The binder covered a surface of β-strands and adjoining loops on a DUF167 domain-containing protein from Nitrososphaerota, where nonpolar side chains lay among polar and charged ones. An 85-residue minibinder, it faced this surface with its first and third helices. Nothing was measured in a laboratory: every structure and every effect was a computed prediction.

Target sequence: MLYQVRVEFNKDFVDVNNNEITVGVRSKPIDGEANKEIIKKLSKHFGVSSANVRIRSGHKSKNKIVEII

Starting design: SDEEREELERRAERLQRRAIQLGNQMEEAIRRGDRAGRRELRALRAQMRSVKRQVDALARRGIDEARSAQGIVDDMIRLADRALA

The predicted pose of the binder on its target:
Amino acid sequence: MLYQVRVEFNKDFVDVNNNEITVGVRSKPIDGEANKEIIKKLSKHFGVSSANVRIRSGHKSKNKIVEII
Amino acid sequence: SDEEREELERRAERLQRRAIQLGNQMEEAIRRGDRAGRRELRALRAQMRSVKRQVDALARRGIDEARSAQGIVDDMIRLADRALA
């Protein structure tokens, strides 16, 4: 399932509405750190392995396309 | 102008949302695998090709959100092509 994911910084939450997710992360907007936290939060929220959460585009953007299998 | 760029960015955002919605519908149609699912997939592919033309045009004008969407749009068209082959 493809989701549009928007990242908010200095927050800690996951909000899912249909195909749209807003995720609050505590990591700095440095590539890799925020993305790791997003994968961890989404895998926990959906109850799936982190291997089943894949950022398909927008790796350096606050607006990402994420696949959750 | 700044207004023109903002309008193009809003259009790219709408196209990205449509690409995600179409992509999820295409995956569902592929999962069904029946005659109705294949008919629906052909219609969805046509719609995604229209999205591709618009996304590619915006990407050529330097709109980053459109550039970000190009990969998914292209991947979903390829997936549909394989499923309909």
């Amino acid at each position: 399932m493809l989701y549009q994911v928007r990242v908010e910084f200095n927050k800690d939450f996951v909000d899912v509405n249909n195909n749209e997710i807003t995720v609050g992360v505590r990591s700095k907007p440095i590539d890799g750190e925020a993305n790791k936290e997003i994968i961890k939060k989404l895998s926990k929220h959906f109850g799936v392995s982190s291997a089943n959460v894949r950022i398909r585009s927008g790796h350096k953007s606050k607006n990402k396309i994420v696949e959750i299998i | 102008s700044d207004e023109e760029r903002e309008e193009l960015e809003r259009r790219a955002e709408r196209l990205q949302r449509r690409a995600i919605q179409l992509g999820n519908q295409m995956e569902e149609a592929i999962r069904r695998g029946d005659r109705a699912g294949r008919r629906e997939l052909r219609a969805l592919r046509a719609q995604m090709r229209s999205v591709k033309r618009q996304v590619d045009a915006l990407a050529r004008r330097g709109i980053d959100e459109a550039r970000s969407a190009q990969g998914i749009v292209d991947d979903m068209i390829r997936l549909a092509d394989r499923a309909l082959a």

Each variant was built on and compared with the working design, the best one up to that point. All substitutions were in the binder.

## Variant 1: Q16M

Q16M, in helix 1, was predicted to be tolerated, and the working design stayed as it was. The glutamine had hydrogen-bonded to target Q4 and rested against target I65, whereas methionine lay against both without the bond. The added packing may have offset the lost polar contact.

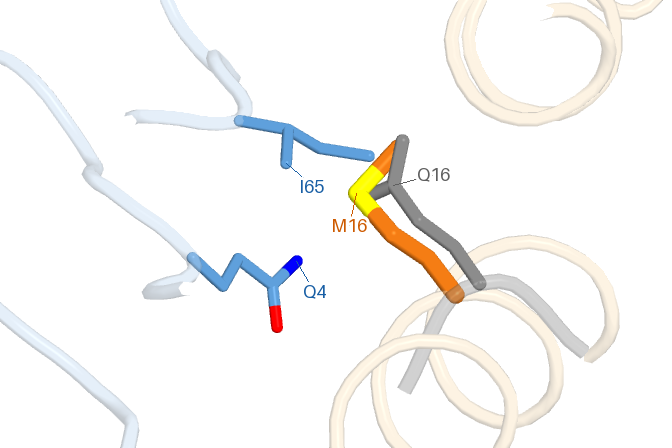
Q16M is shown with the old side chain in gray, the new one in orange, and target Q4 and I65 in blue. The close-ups each come from a single predicted structure, whose polar contacts are dashed; the text goes by what most predictions agree on, which may be fewer bonds.

## Variant 2: I20V and E27V

Together, I20V and E27V in helix 1 left predicted affinity essentially unchanged and were not adopted. Binder I20 had touched target L2, Y3, Q4 and I65, and the shorter valine kept all but Q4. Binder E27 had held a negative charge near target E67, while V27 made no lasting contact. Either both changes were minor or their effects cancelled.

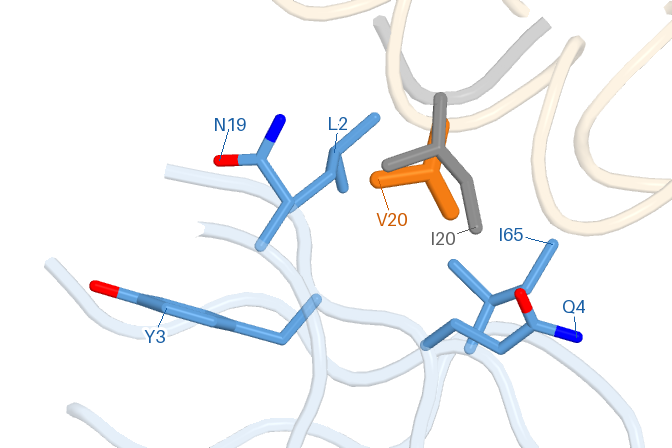
I20V is shown with target L2, Y3, Q4, N19 and I65.

## Variant 3: E27V and D75P

The combination of E27V and D75P was predicted to be damaging and was set aside. Binder D75, in helix 3, had formed a salt bridge with target R56, but the variant could not be placed reliably on the target. Since E27V had appeared in a tolerated pair, proline was the likelier cause: it cannot form that bridge, and it lacks the amide hydrogen that helps hold a helix together.

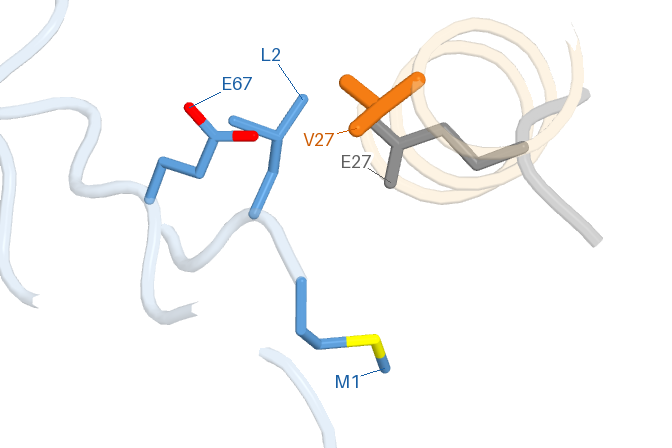
E27V is shown with target M1, L2 and E67.

## Variant 4: R78A

R78A, in helix 3, was predicted to be harmless but brought no gain and was not retained. Neither arginine nor alanine made a persistent contact with the target, which suggested that this position lay outside the interface.

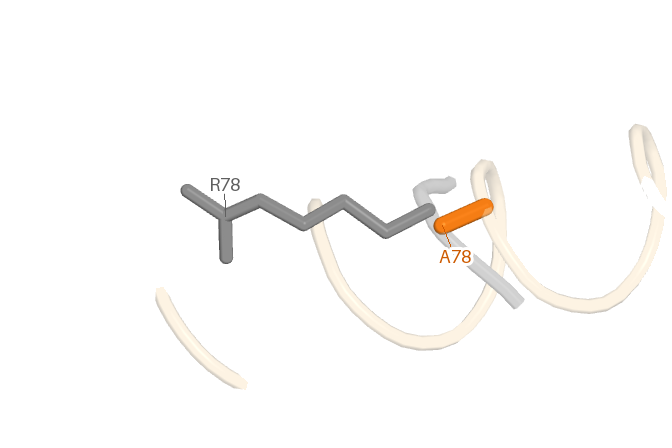
R78A is shown with no target residue near enough to be drawn.

## Variant 5: I20Y and E65Q

With I20Y and E65Q, predicted affinity fell sharply, and both were discarded. Binder I20 had nestled among target L2, Y3, Q4 and I65, while binder E65, in helix 3, had only grazed target Q4 and N63. No dependable bound arrangement emerged. Tyrosine may have been too bulky for the space, although its effect was not separated from that of E65Q.

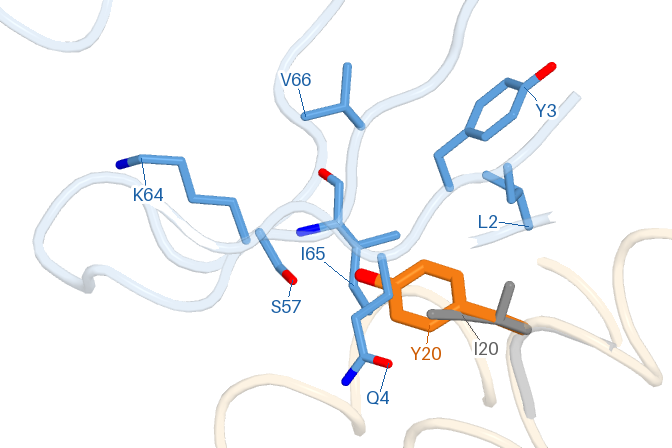
I20Y, laid onto the earlier design's pose, is shown with target residues including L2, Y3, Q4 and I65.

## Variant 6: I72M

The modelled interaction became weaker with I72M, so isoleucine stayed. From helix 3, it had packed against target L2, R56 and I65, whereas the position of the methionine variant on the target was uncertain. Both side chains are nonpolar, so hydrophobicity alone appeared insufficient, and the flexible methionine may have offered a less definite shape.

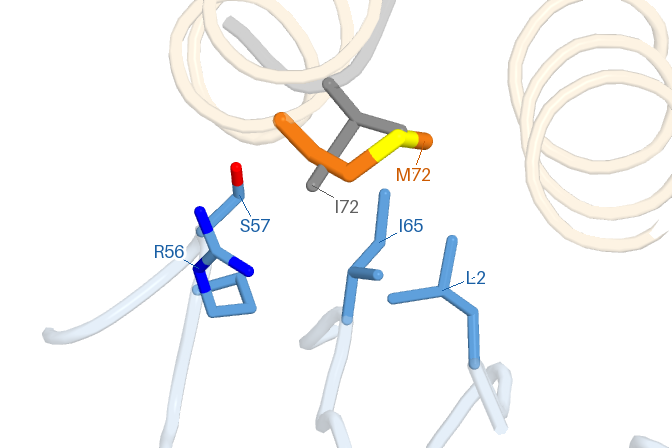
I72M is shown with target L2, R56, S57 and I65.

## Variant 7: I20K

The I20K variant was predicted to bind far more weakly and was dropped. It gave no trustworthy complex from which to read new contacts. Because isoleucine had lain against target L2, Y3, Q4 and I65, a plausible cause was the cost of burying a charge on a largely nonpolar patch.

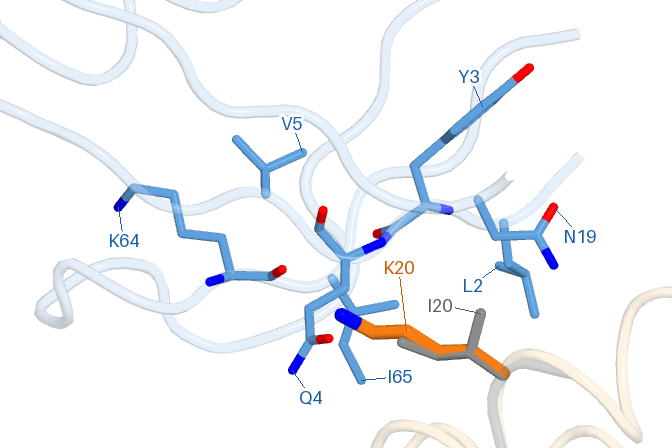
I20K, laid onto the earlier design's pose, is shown with target residues including L2, Y3, Q4 and I65.

## Variant 8: I20V and I72F

Pairing I20V with I72F made the modelled interaction much stronger, and this variant became the working design. Binder V20 touched target L2, Y3, Q4 and I65, and binder F72 touched target L2, R56 and I65, just as the isoleucines had. Elsewhere, binder E65 gained a hydrogen bond to target N63, and binder D75 lost its salt bridge with target R56.

The rigid aromatic ring may have covered the same partners more fully. The tolerated pair in variant 2 pointed toward F72 as the main contributor, but I72F was never tried alone, and the smaller valine may have made room for it.

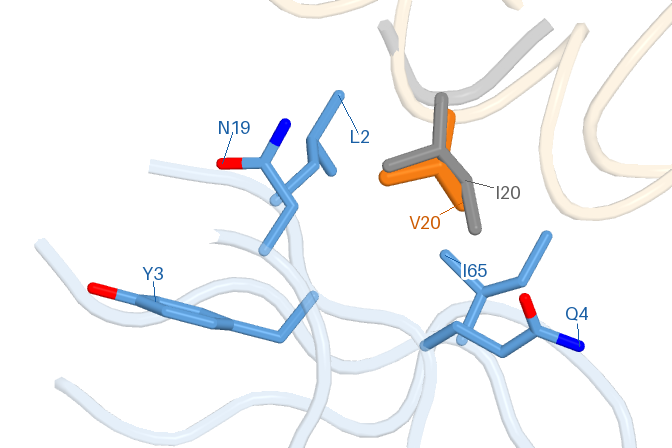
I20V is shown beside target L2, Y3, Q4, N19 and I65.

## Variant 9: E27R

E27R made no appreciable difference to predicted affinity and was not carried forward. Arginine replaced the like-charge pairing with target E67 by packing against that residue and forming a salt bridge, but it also brought its positive charge close to target R56. One repulsion seemed to have been exchanged for another.

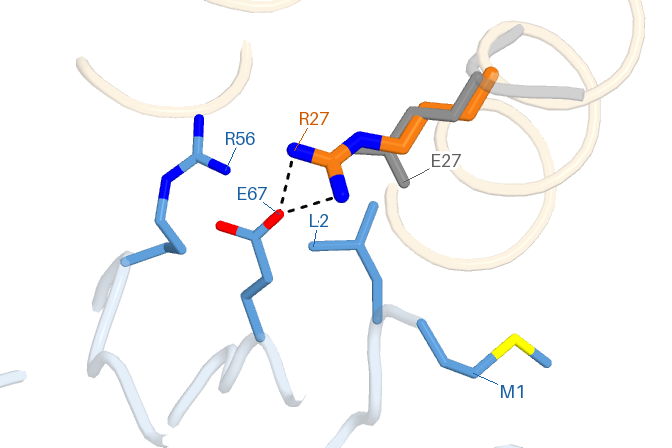
E27R is shown with target M1, L2, R56 and E67.

## Variant 10: R17E and F72M

R17E with F72M was predicted to be severely harmful, and neither was kept. Binder R17, in helix 1, had leaned on target Q4, and binder F72 on target L2, R56 and I65. The variant had no well-defined placement. Loss of the ring was a plausible cause, given the result with methionine in variant 6, but the charge reversal could also have contributed.

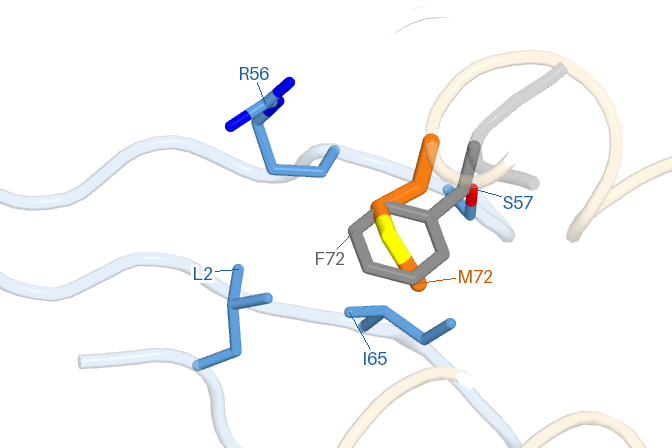
F72M is shown with target L2, R56, S57 and I65.

## Variant 11: A69N

A69N, in helix 3, was predicted to be advantageous and entered the working design. Alanine had scarcely reached target S57, whereas asparagine hydrogen-bonded to it. The backbone hydrogen bond between binder S68 and target S57 disappeared, and binder Q16 gained a bond to the backbone of target N63. The longer, polar side chain appeared to suit the serine, perhaps also adjusting how the helices sat.

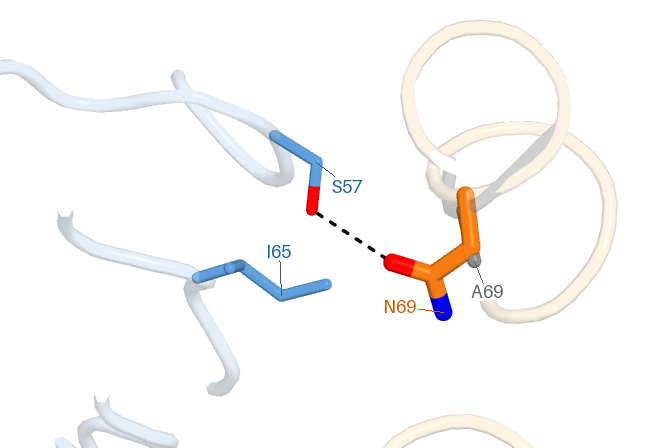
A69N is shown with target S57 and I65.

## Variant 12: E27Q

Predicted affinity rose with E27Q, which was added to the working design. Where glutamate had set a like charge beside target E67, glutamine hydrogen-bonded to that residue and packed against target L2. Binder E13 also gained a backbone hydrogen bond to target Q4.

A neutral amide could plausibly engage target E67 without repelling target R56, whereas valine had offered no contact and arginine had brought a new like-charge pairing. Those alternatives had, however, been tried on earlier working designs.

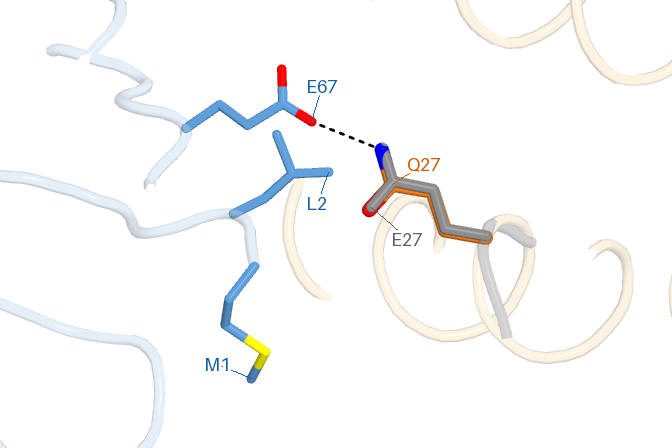
E27Q is shown with target M1, L2 and E67.

## Variant 13: Q16H and V20N

Introducing Q16H and V20N greatly weakened the modelled interaction, and the pair was rejected. Binder Q16 had hydrogen-bonded to target Q4 and the N63 backbone, while binder V20 had covered target L2, Y3, Q4 and I65. No reliable complex was obtained. A polar residue at position 20 probably suited that patch poorly, but histidine may also have failed to reproduce the bonds of glutamine.

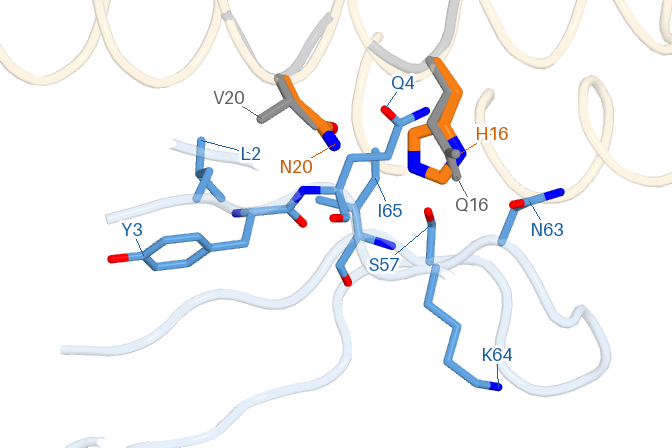
Q16H and V20N, laid onto the earlier design's pose, are shown with target residues including L2, Y3, Q4, N63 and I65.

## Variant 14: G23F

G23F, in helix 1, was predicted to be highly damaging, so glycine remained. Glycine had only brushed target L2, whereas phenylalanine pressed against target L2 and I65, and the binder shifted. Binder Q16 lost its bond to target Q4 and its packing with target N63, moving to target S57 and G58. Target Q4 also lost its bond with binder E13 and gained one with binder N24. The ring seemed to act as a wedge, making contacts at the expense of the wider fit.

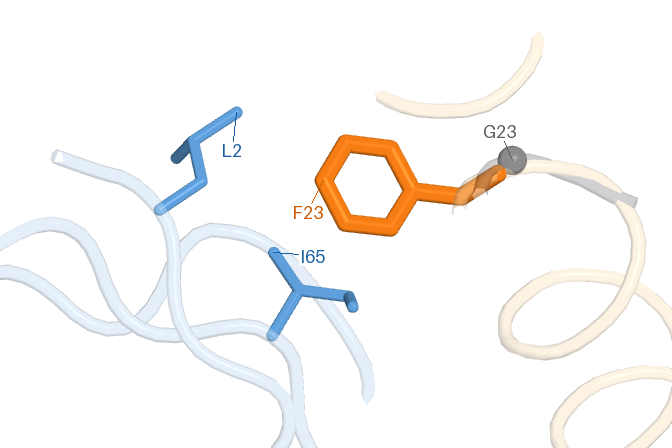
G23F is shown with target L2 and I65, with the old binder laid onto the new pose.

## Variant 15: E65K

With E65K, the binder was predicted to bind much more weakly, and the substitution was not kept. Glutamate had hydrogen-bonded to target S61 and N63 and packed against the latter, which lysine hardly reached. Binder Q16 also lost its contacts with target N63, and binder E13 its backbone bond to target Q4. This site appeared to favor a hydrogen-bond acceptor, which the lysine side chain could not supply.

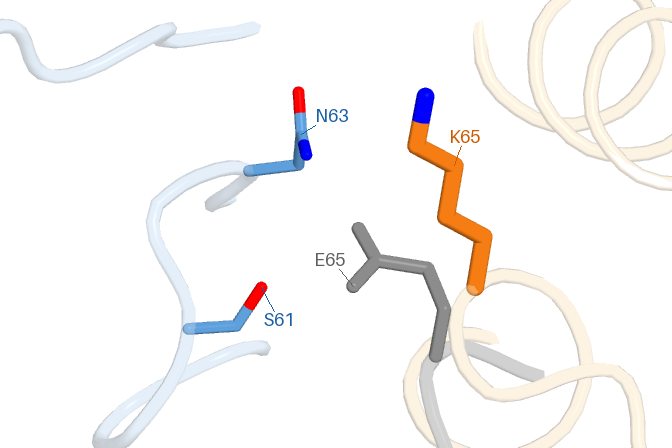
E65K is shown with target S61 and N63.

## Variant 16: G23R and F72Y

G23R and F72Y together lowered predicted affinity steeply, leaving the working design unchanged. Binder G23 had lain at the edge of target L2, and binder F72 against target L2, R56 and I65, but the variant's binding mode was unresolved. Arginine may have crowded position 23, as phenylalanine seemed to, or the tyrosine hydroxyl may have fitted poorly. The pair did not distinguish these explanations.

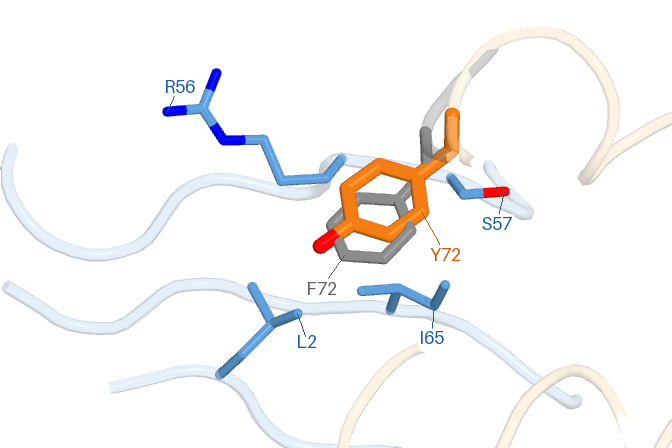
F72Y is shown with target L2, R56, S57 and I65.

## Variant 17: E65D and F72S

The modelled interaction became far weaker with E65D and F72S, and both were left out. Aspartate kept the hydrogen bonds to target S61 and N63, though not the packing. Serine bonded to target S57 but gave up the ring's contacts with target L2, R56 and I65. Binder Q27 also lost its packing against target L2, and binder E13 its backbone bond to target Q4. Lost nonpolar coverage seemed the likelier cause, although neither substitution was isolated.

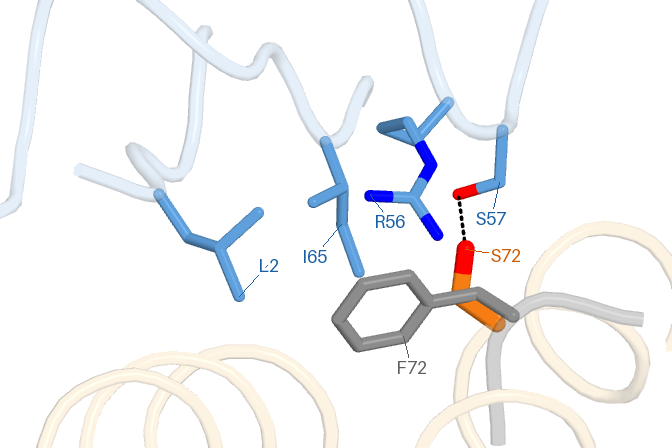
F72S is shown with target L2, R56, S57 and I65.

## Variant 18: E65F

E65F was predicted to be harmful, and glutamate was retained. Phenylalanine lay against target S61 and N63 without the former hydrogen bonds. Binder R17 gained a bond to target Q4, but binder E13 lost its own, and binder Q16 no longer packed against target N63. The ring's packing may have partly replaced the polar contacts, which would explain a smaller penalty than with lysine.

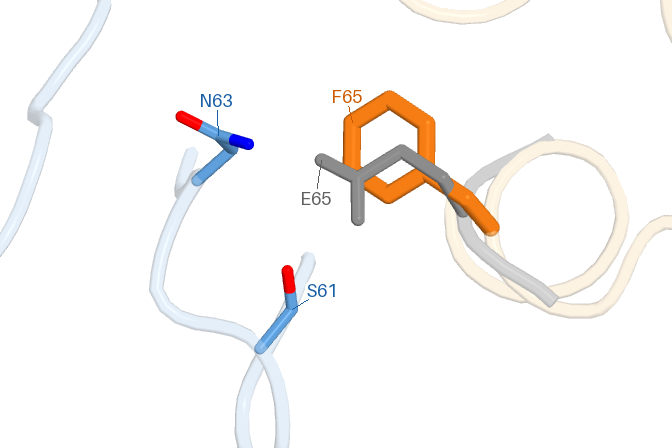
E65F is shown with target S61 and N63.

## The resulting design and the target's preferences

The best design overall was variant 12, which carried I20V, E27Q, A69N and I72F. It had a confidently modelled interface and was predicted to bind far more tightly than the starting design.

Final design: SDEEREELERRAERLQRRAVQLGNQMQEAIRRGDRAGRRELRALRAQMRSVKRQVDALARRGIDEARSNQGFVDDMIRLADRALA

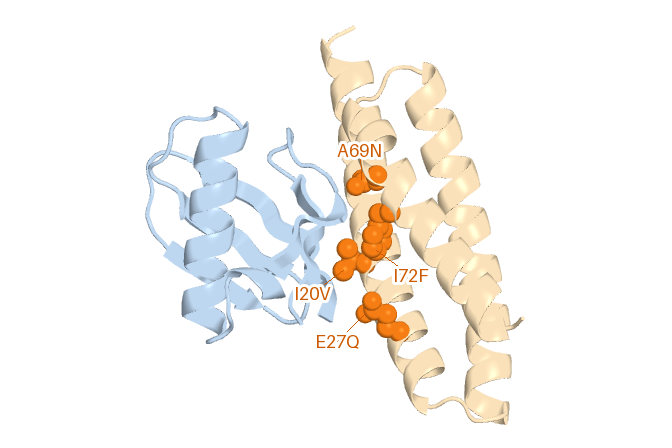
The whole final complex is shown with the target in pale blue, the binder in pale orange, and the side chains that differ from the start as orange spheres.

The predictions favored a closely fitted nonpolar center over target L2 and I65, best supplied by a compact valine at binder position 20 together with phenylalanine at 72. Around it they favored hydrogen-bonding side chains: binder Q27 for target E67, binder N69 for target S57, and binder E65 for target S61 and N63. Helix 1 completed the interface, with binder Q16 bonding to target Q4 and the N63 backbone, binder N24 to the target L2 backbone, binder R17 resting on target Q4, and binder E13 forming a salt bridge with target R6. Of these, only position 16 was varied alone, and it tolerated methionine in the starting design.

The predictions argued against bulk at binder position 23, lysine at 20, methionine at 72, and lysine or phenylalanine at 65. Paired substitutions also cast doubt, less directly, on tyrosine or asparagine at 20, serine or tyrosine at 72, and proline within helix 3. Added contacts were favored when they suited the neighboring charges and left the nonpolar center and its surrounding hydrogen bonds in register.